# Nanobody substitutions against a Moorena DUF4351 protein

A phenylalanine sits in the middle of a helical binding site on this target, a DUF4351 domain-containing protein from Moorena, and all three CDRs of the starting nanobody converge on it. The structures and binding changes described here are computed, not measured.

Target sequence: MPLISRVEERAMKRALEKGFEQGFQQGLQQAFQEAVVKILQNQFESVSPELVAAINAIEDISVLKQLIDNSLESNSLEEFEQLLAQHHS

Starting nanobody: QVKLEESGGGLVQAGRSLRLSCAASEHIFSIDDLGWFRQAPGKERESVAVIATYYDITSYADSVKGRFTISRDNAKKTLYLQMNSLKPEDTAVYYCAARSESSGGQASWGQGTQVTVSS

In silico complex, binder last:
Amino acid sequence: MPLISRVEERAMKRALEKGFEQGFQQGLQQAFQEAVVKILQNQFESVSPELVAAINAIEDISVLKQLIDNSLESNSLEEFEQLLAQHHS
Amino acid sequence: QVKLEESGGGLVQAGRSLRLSCAASEHIFSIDDLGWFRQAPGKERESVAVIATYYDITSYADSVKGRFTISRDNAKKTLYLQMNSLKPEDTAVYYCAARSESSGGQASWGQGTQVTVSS
């Protein structure tokens, strides 16, 4: 029965790994979305609810990292919004 | 592969505080993401707080925002979770976890530490 025990053990380990990996993915999405919004709100007087919703709909972490950099570099909300439109969700 | 060990759990009255620690064996500078997770009896494991090396950006579950703080000390190879204003609903086994691109995004986690909050 050692092979069956090893198969069960590996399956349990992969399920645990997947749970943690999914949790990291979801937490990082939220973290980076919140960061983009906060940076924009600190730099610009009026960040529309529509723009916030658009940022919060982005799930790709690589895109969100680029948006953090874009929010730090943009001189206006219009400039940021143009960059955001280039990524398309 | 990084080894993680949680400590600091216990029985505590509601309204009080606990500080959880997670010791990492090594390779902390190669870890991209660190987090605290919890699992209450009969419930799925949930993310409590994460910290990304990218700008040290943090996120918290809505149920703990304003009460819990994640932090790390790279020199001590330690991740912390400061838990203030504890509620019975915070009762769970708490796990620290780590992942990095060098591990292909695979997570490593500790064995967990029990936190029990009595009313």
């Amino acid at each position: 029965m050692p092979l069956i025990s090893r198969v069960e053990e590996r399956a349990m380990k992969r399920a645990l790994e997947k749970g943690f990996e999914q949790g990291f993915q979801q937490g990082l999405q939220q973290a980076f979305q919140e960061a983009v919004v906060k940076i924009l709100q600190n730099q610009f007087e009026s960040v529309s609810p529509e723009l916030v919703a658009a940022i919060n709909a982005i799930e790709d972490i690589s895109v969100l990292k680029q948006l953090i950099d874009n929010s730090l570099e943009s001189n206006s909300l219009e400039e940021f919004e143009q960059l955001l439109a280039q990524h398309h969700s | 592969q990084v080894k993680l060990e949680e400590s600091g759990g216990g029985l505590v009255q509601a309204g009080r505080s606990l500080r959880l620690s997670c010791a990492a064996s090594e390779h902390i500078f190669s870890i991209d993401d660190l987090g605290w997770f919890r699992q209450a009896p009969g419930k799925e494991r949930e993310s409590v707080a994460v910290i990304a090396t990218y700008y040290d950006i943090t996120s918290y579950a809505d149920s703990v925002k304003g009460r819990f703080t994640i932090s790390r000390d790279n020199a001590k190879k330690t991740l912390y979770l400061q838990m203030n204003s504890l509620k019975p609903e915070d009762t769970a086994v708490y796990y620290c976890a780590a992942r990095s691109e060098s591990s292909g995004g695979q997570a490593s986690w500790g064995q967990g530490t029990q936190v029990t909050v009595s009313s």

Numbering is sequential along each chain. The central phenylalanine, target F24, touches binder D33, F37, V50, A97 and R99. On one side, framework residues cover target F20. On the other, CDR2 lies over target A31, F32, A35 and I68 and hydrogen-bonds to D69. All substitutions are in the binder, and each trial is made from, and compared with, the best design so far.

## Trial 1: L34E, Y54F, Y55H

With L34E, Y54F and Y55H, the binder is predicted to bind about as strongly. Position 34 only grazes target F24 either way. F54 loses the tyrosine's hydrogen bond to target D69 and its packing on F32, while H55 preserves both the I68 contact and its own bond to D69, which may be enough. The starting design stays.

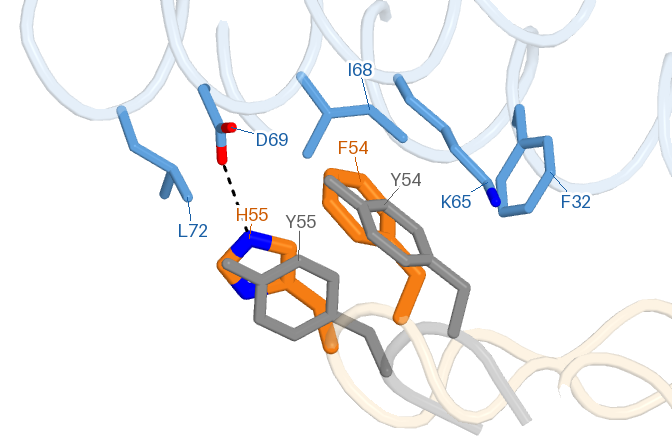
Y54F and Y55H near target F32, I68 and D69, with old side chains gray, new ones orange and target residues blue. Each close-up shows one of several predicted models, with close polar atoms joined by dashes; the text goes by what most predictions agree on, which may be fewer bonds.

## Trial 2: L34W, A97M, R99Y

Prediction: L34W, A97M and R99Y together weaken binding. W34 finds no steady contact, and Y99 rests on target F24 as arginine did. M97 keeps F24 but loses F20, and the salt bridge from binder K65 to target E34 disappears. The added bulk may shift the binder. The set is dropped.

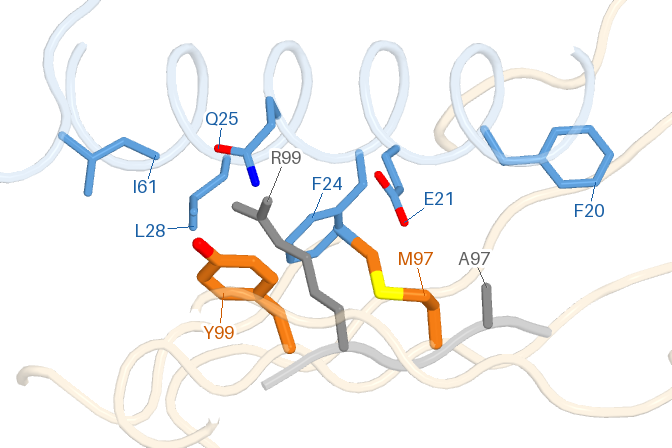
R99Y and A97M with target F20, F24 and L28.

## Trial 3: L34V, G105R

L34V with G105R appears to improve predicted binding. Valine, like leucine, only brushes target F24. Position 105 moves from grazing target E21 to lying near the like-charged target K65, and binder D62 approaches target E34, another like-charge pairing. These contacts do not explain the gain. Both substitutions carry forward.

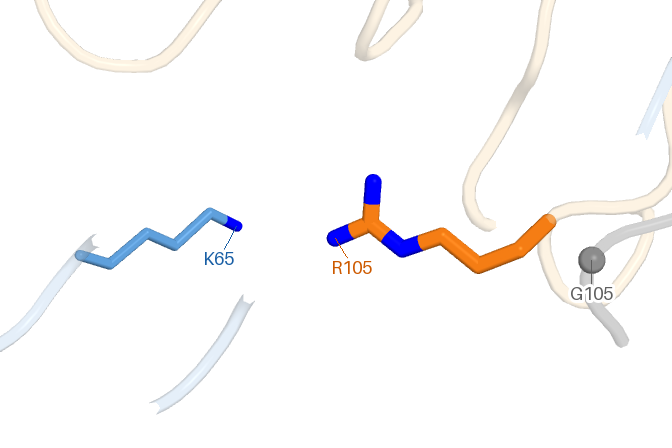
G105R and target K65.

## Trial 4: I57V

If I57V is added, the binder is expected to bind more strongly. Valine covers the same target A31, F32 and A35 as isoleucine, and binder W109 gains packing on target K13. One carbon fewer may let CDR2 settle better on this nonpolar patch. V57 is kept.

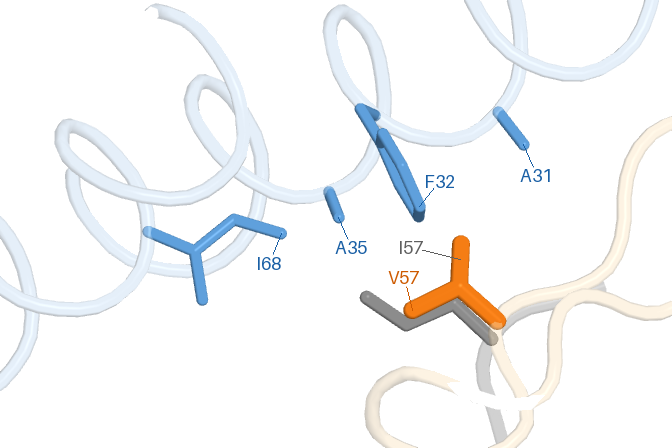
I57V against target A31, F32 and A35.

## Trial 5: D33H, Y54T, V57R

Prediction: D33H, Y54T and V57R greatly weaken binding. No reliable pose emerges, so the new contacts are unknown. Y54T removes the ring that meets target F32 and reaches D69, V57R brings charge to a nonpolar patch, and D33H enlarges a residue against F24 and L28. Any could contribute, and none is kept.

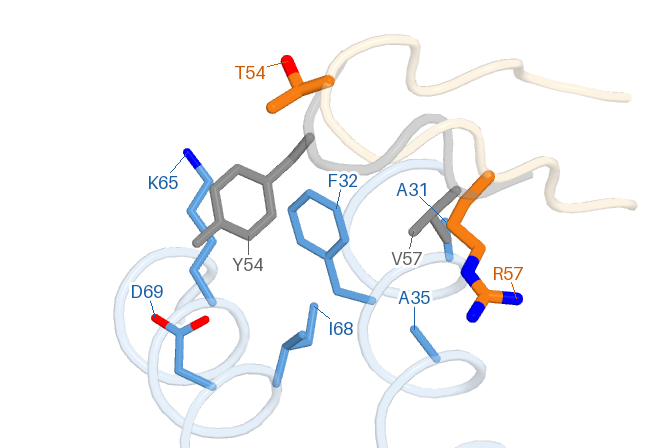
V57R and Y54T with target A31, F32, A35 and D69.

## Trial 6: D33W, S59A

D33W with S59A appears to impair modelled binding severely, leaving the placement uncertain. Tryptophan may be too large beside target F24 and L28, and alanine cannot make the hydrogen bond that S59 forms with the backbone of target G27. The pair is discarded.

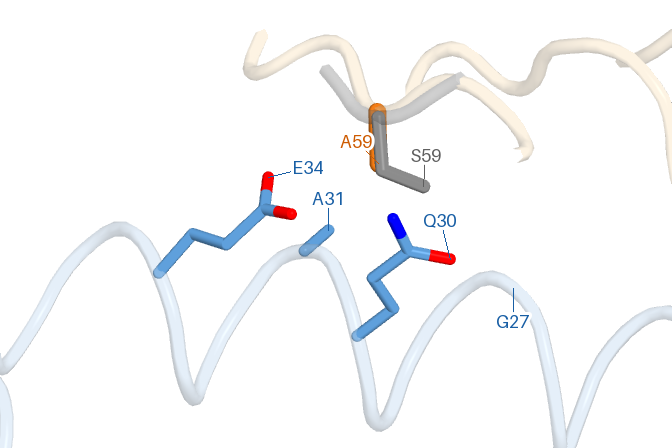
S59A, laid onto the earlier design's pose, with target G27, Q30 and A31.

## Trial 7: S59K, A98K, R99Q

Given S59K, A98K and R99Q, the binder is predicted to bind less strongly. K59 trades the G27 backbone bond for a salt bridge with target E34. K98 still only skims target F24, and Q99 still packs on it. Binder Y55 takes over target F32 and K65 from Y54, suggesting that CDR2 shifts. The best design so far stands.

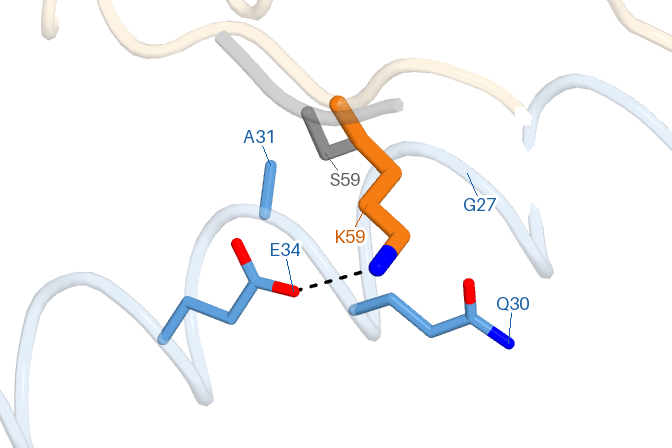
S59K with target G27, Q30, A31 and E34.

## Trial 8: S59N, R99M, R105Y

Prediction: S59N, R99M and R105Y sharply weaken binding. N59 bonds to target E34 instead of G27, and binder Y60 loses its backbone hydrogen bond to target Q30. M99 adds target Q25 to its F24 contact, while Y105 grazes E21 and Q25 where arginine had no steady partner. The lost bonds may outweigh these additions. Nothing carries forward.

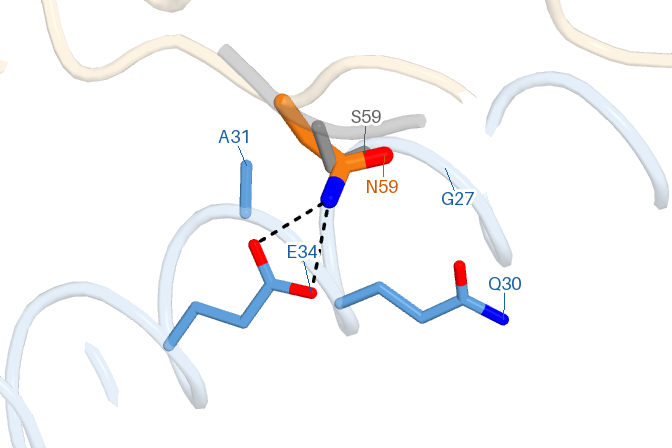
S59N beside target G27, Q30 and E34.

## Trial 9: D33E, Y54I, S59R

D33E, Y54I and S59R appear to reduce predicted binding greatly, and no dependable pose results. Isoleucine cannot hydrogen-bond to target D69, arginine may not fit serine's space near G27, and glutamate lengthens the side chain against F24 and L28. Their effects cannot be separated, and all are dropped.

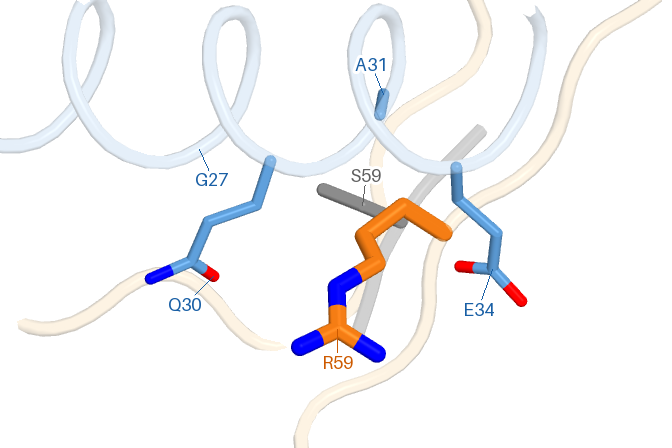
S59R near target G27, Q30 and A31.

## Trial 10: Y55F

With Y55F alone, the binder is expected to bind less strongly. Both rings pack on target I68 and L72, though binder W109 loses target K13. Y55 bonds to target D69 in the starting model, as H55 does in trial 1, so a polar group may help here. That bond is absent from the best design so far, making the explanation tentative. Y55 stays.

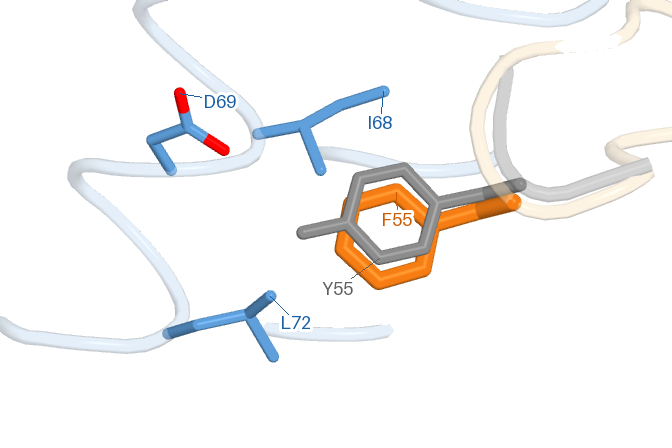
Y55F with target I68, D69 and L72.

## Trial 11: G35L, V57T, T58D

Prediction: G35L, V57T and T58D weaken binding substantially. L35 packs on target F24, which glycine only brushed. However, T57 loses target F32 and scarcely reaches A31 and A35, D58 grazes the like-charged target E34, and Y54 loses F32, K65 and D69. New polarity in CDR2, or bulk at 35, may lift the loop away. The set is rejected.

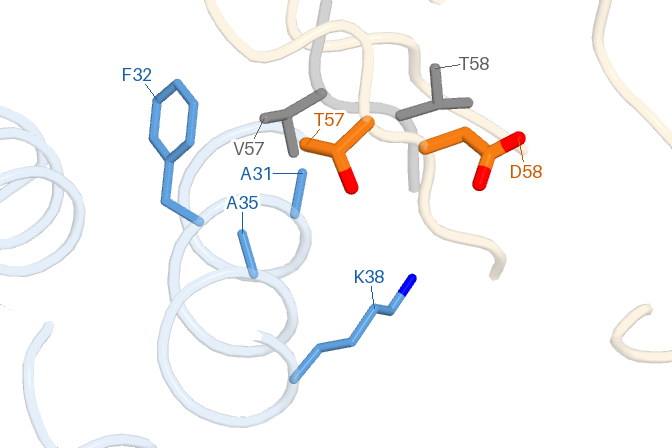
V57T and T58D with target A31, F32 and A35.

## Trial 12: R99K, R105Y

R99K with R105Y appears to impair computed binding. K99 keeps target F24 and adds a salt bridge with E21, Y105 lightly touches E21, and binder W109 loses target L16. The contacts offer no clear cause, but a new salt bridge evidently guarantees nothing. Both arginines stay.

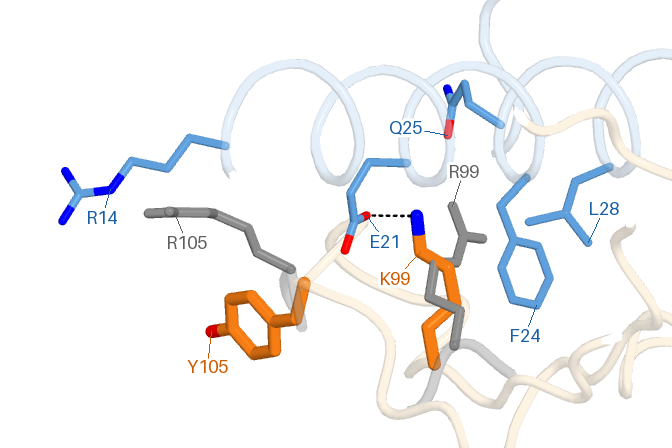
R99K and R105Y with target E21 and F24.

## Trial 13: S59T, R99M

If S59T and R99M are introduced, the binder is predicted to bind far less strongly, with no trustworthy pose. Threonine retains a hydroxyl, so the space beside target G27 may demand serine's small size too. R99M, which alters a contact with target F24 and also features in trial 8, could share the blame. Neither is kept.

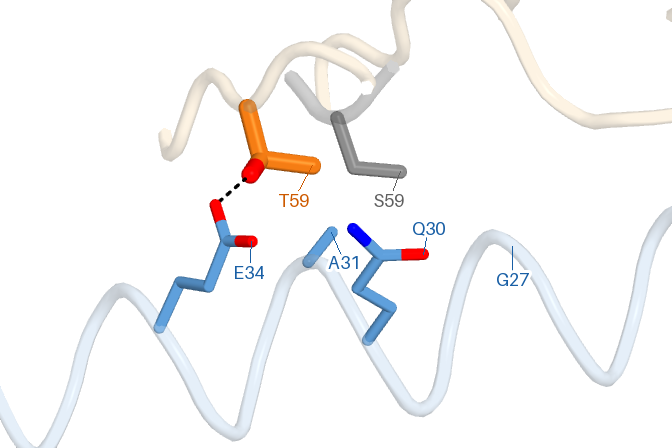
S59T next to target G27, Q30 and A31.

## Trial 14: D33N

Prediction: D33N leaves binding about as it is. Asparagine packs on target F24 and L28 just as aspartate does, suggesting that the charge is dispensable when the shape is preserved. D33 remains.

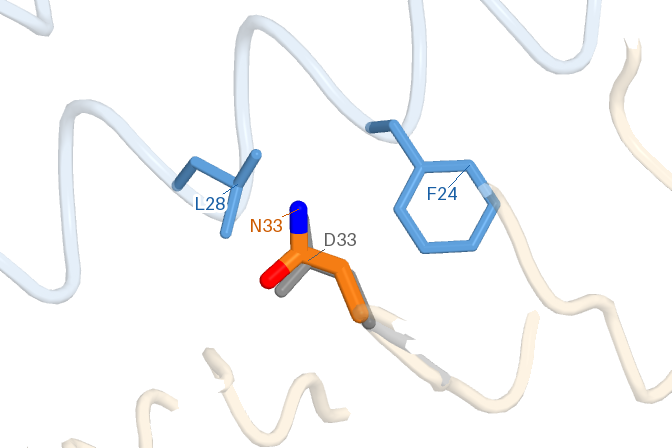
D33N against target F24 and L28.

## Trial 15: F29D, V34F, Q106T

F29D, V34F and Q106T appear to improve predicted binding. Position 29 has no steady target contact before or after, F34 only grazes target F24, and T106 brushes E21 as well as E17. Binder D62 no longer sits near target E34, which may relieve repulsion, although trials 8 and 12 lose that pairing without a net benefit. The cause is unclear, and all three carry forward.

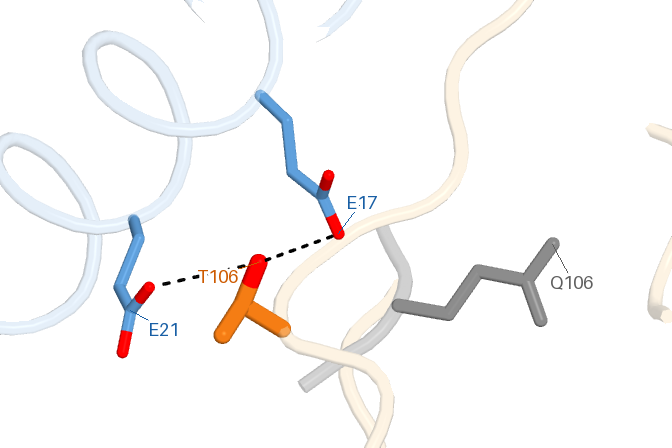
Q106T with target E17 and E21.

## Trial 16: D33N, R99F

With D33N and R99F, the binder is expected to bind about as strongly. N33 again keeps target F24 and L28, and F99 packs on E21 as well as F24. A ring seems able to replace arginine's long stem here. The pair is not adopted.

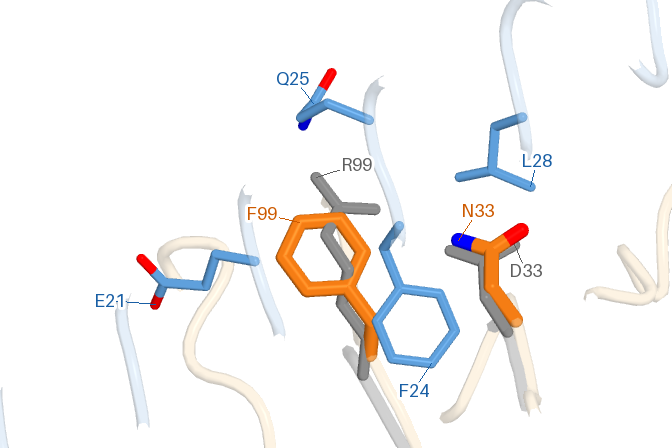
R99F and D33N with target E21, F24 and L28.

## The final design

The best design overall comes from trial 15 and carries F29D, L34F, I57V, G105R and Q106T. Its modelled interface is confident, and its predicted binding is far better than the start's.

Final sequence: QVKLEESGGGLVQAGRSLRLSCAASEHIDSIDDFGWFRQAPGKERESVAVIATYYDVTSYADSVKGRFTISRDNAKKTLYLQMNSLKPEDTAVYYCAARSESSGRTASWGQGTQVTVSS

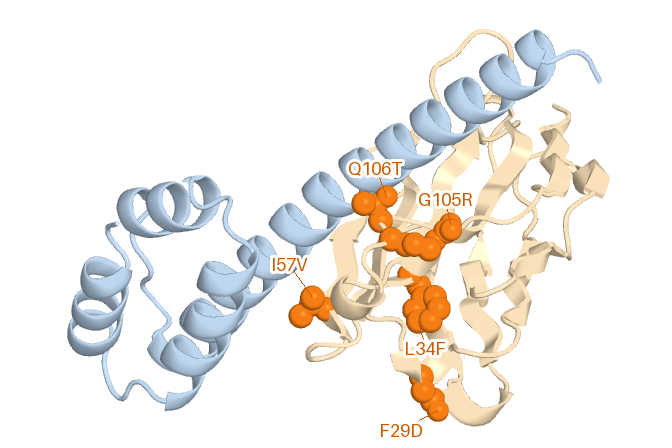
The final complex, with the target pale blue, the binder pale orange and side chains that differ from the start as orange spheres.

## What this target wants

The predictions favor nonpolar cover for target F20 and F24, supplied by binder F37, V50, Y95, A97 and W109, with R45 alongside. Around F24, they favor a compact aspartate or asparagine at 33 and accept arginine or phenylalanine at 99.

In CDR2, they favor valine at 57 over target A31, F32 and A35, the only gain traced to a single substitution. Tyrosines at 54 and 55 combine packing around target F32 and I68 with hydrogen bonds to D69. S59 bonds to the target G27 backbone, supported by binder Y60 on target Q30 and binder K65 on target E34.

Every variant replacing S59 is predicted to bind more weakly, as is every variant with a polar residue at 57, a larger one at 33 or a nonaromatic one at 54, though each includes other substitutions. The predictions argue against those changes, against Y55F, and against trading close packing or backbone hydrogen bonds for an extra salt bridge.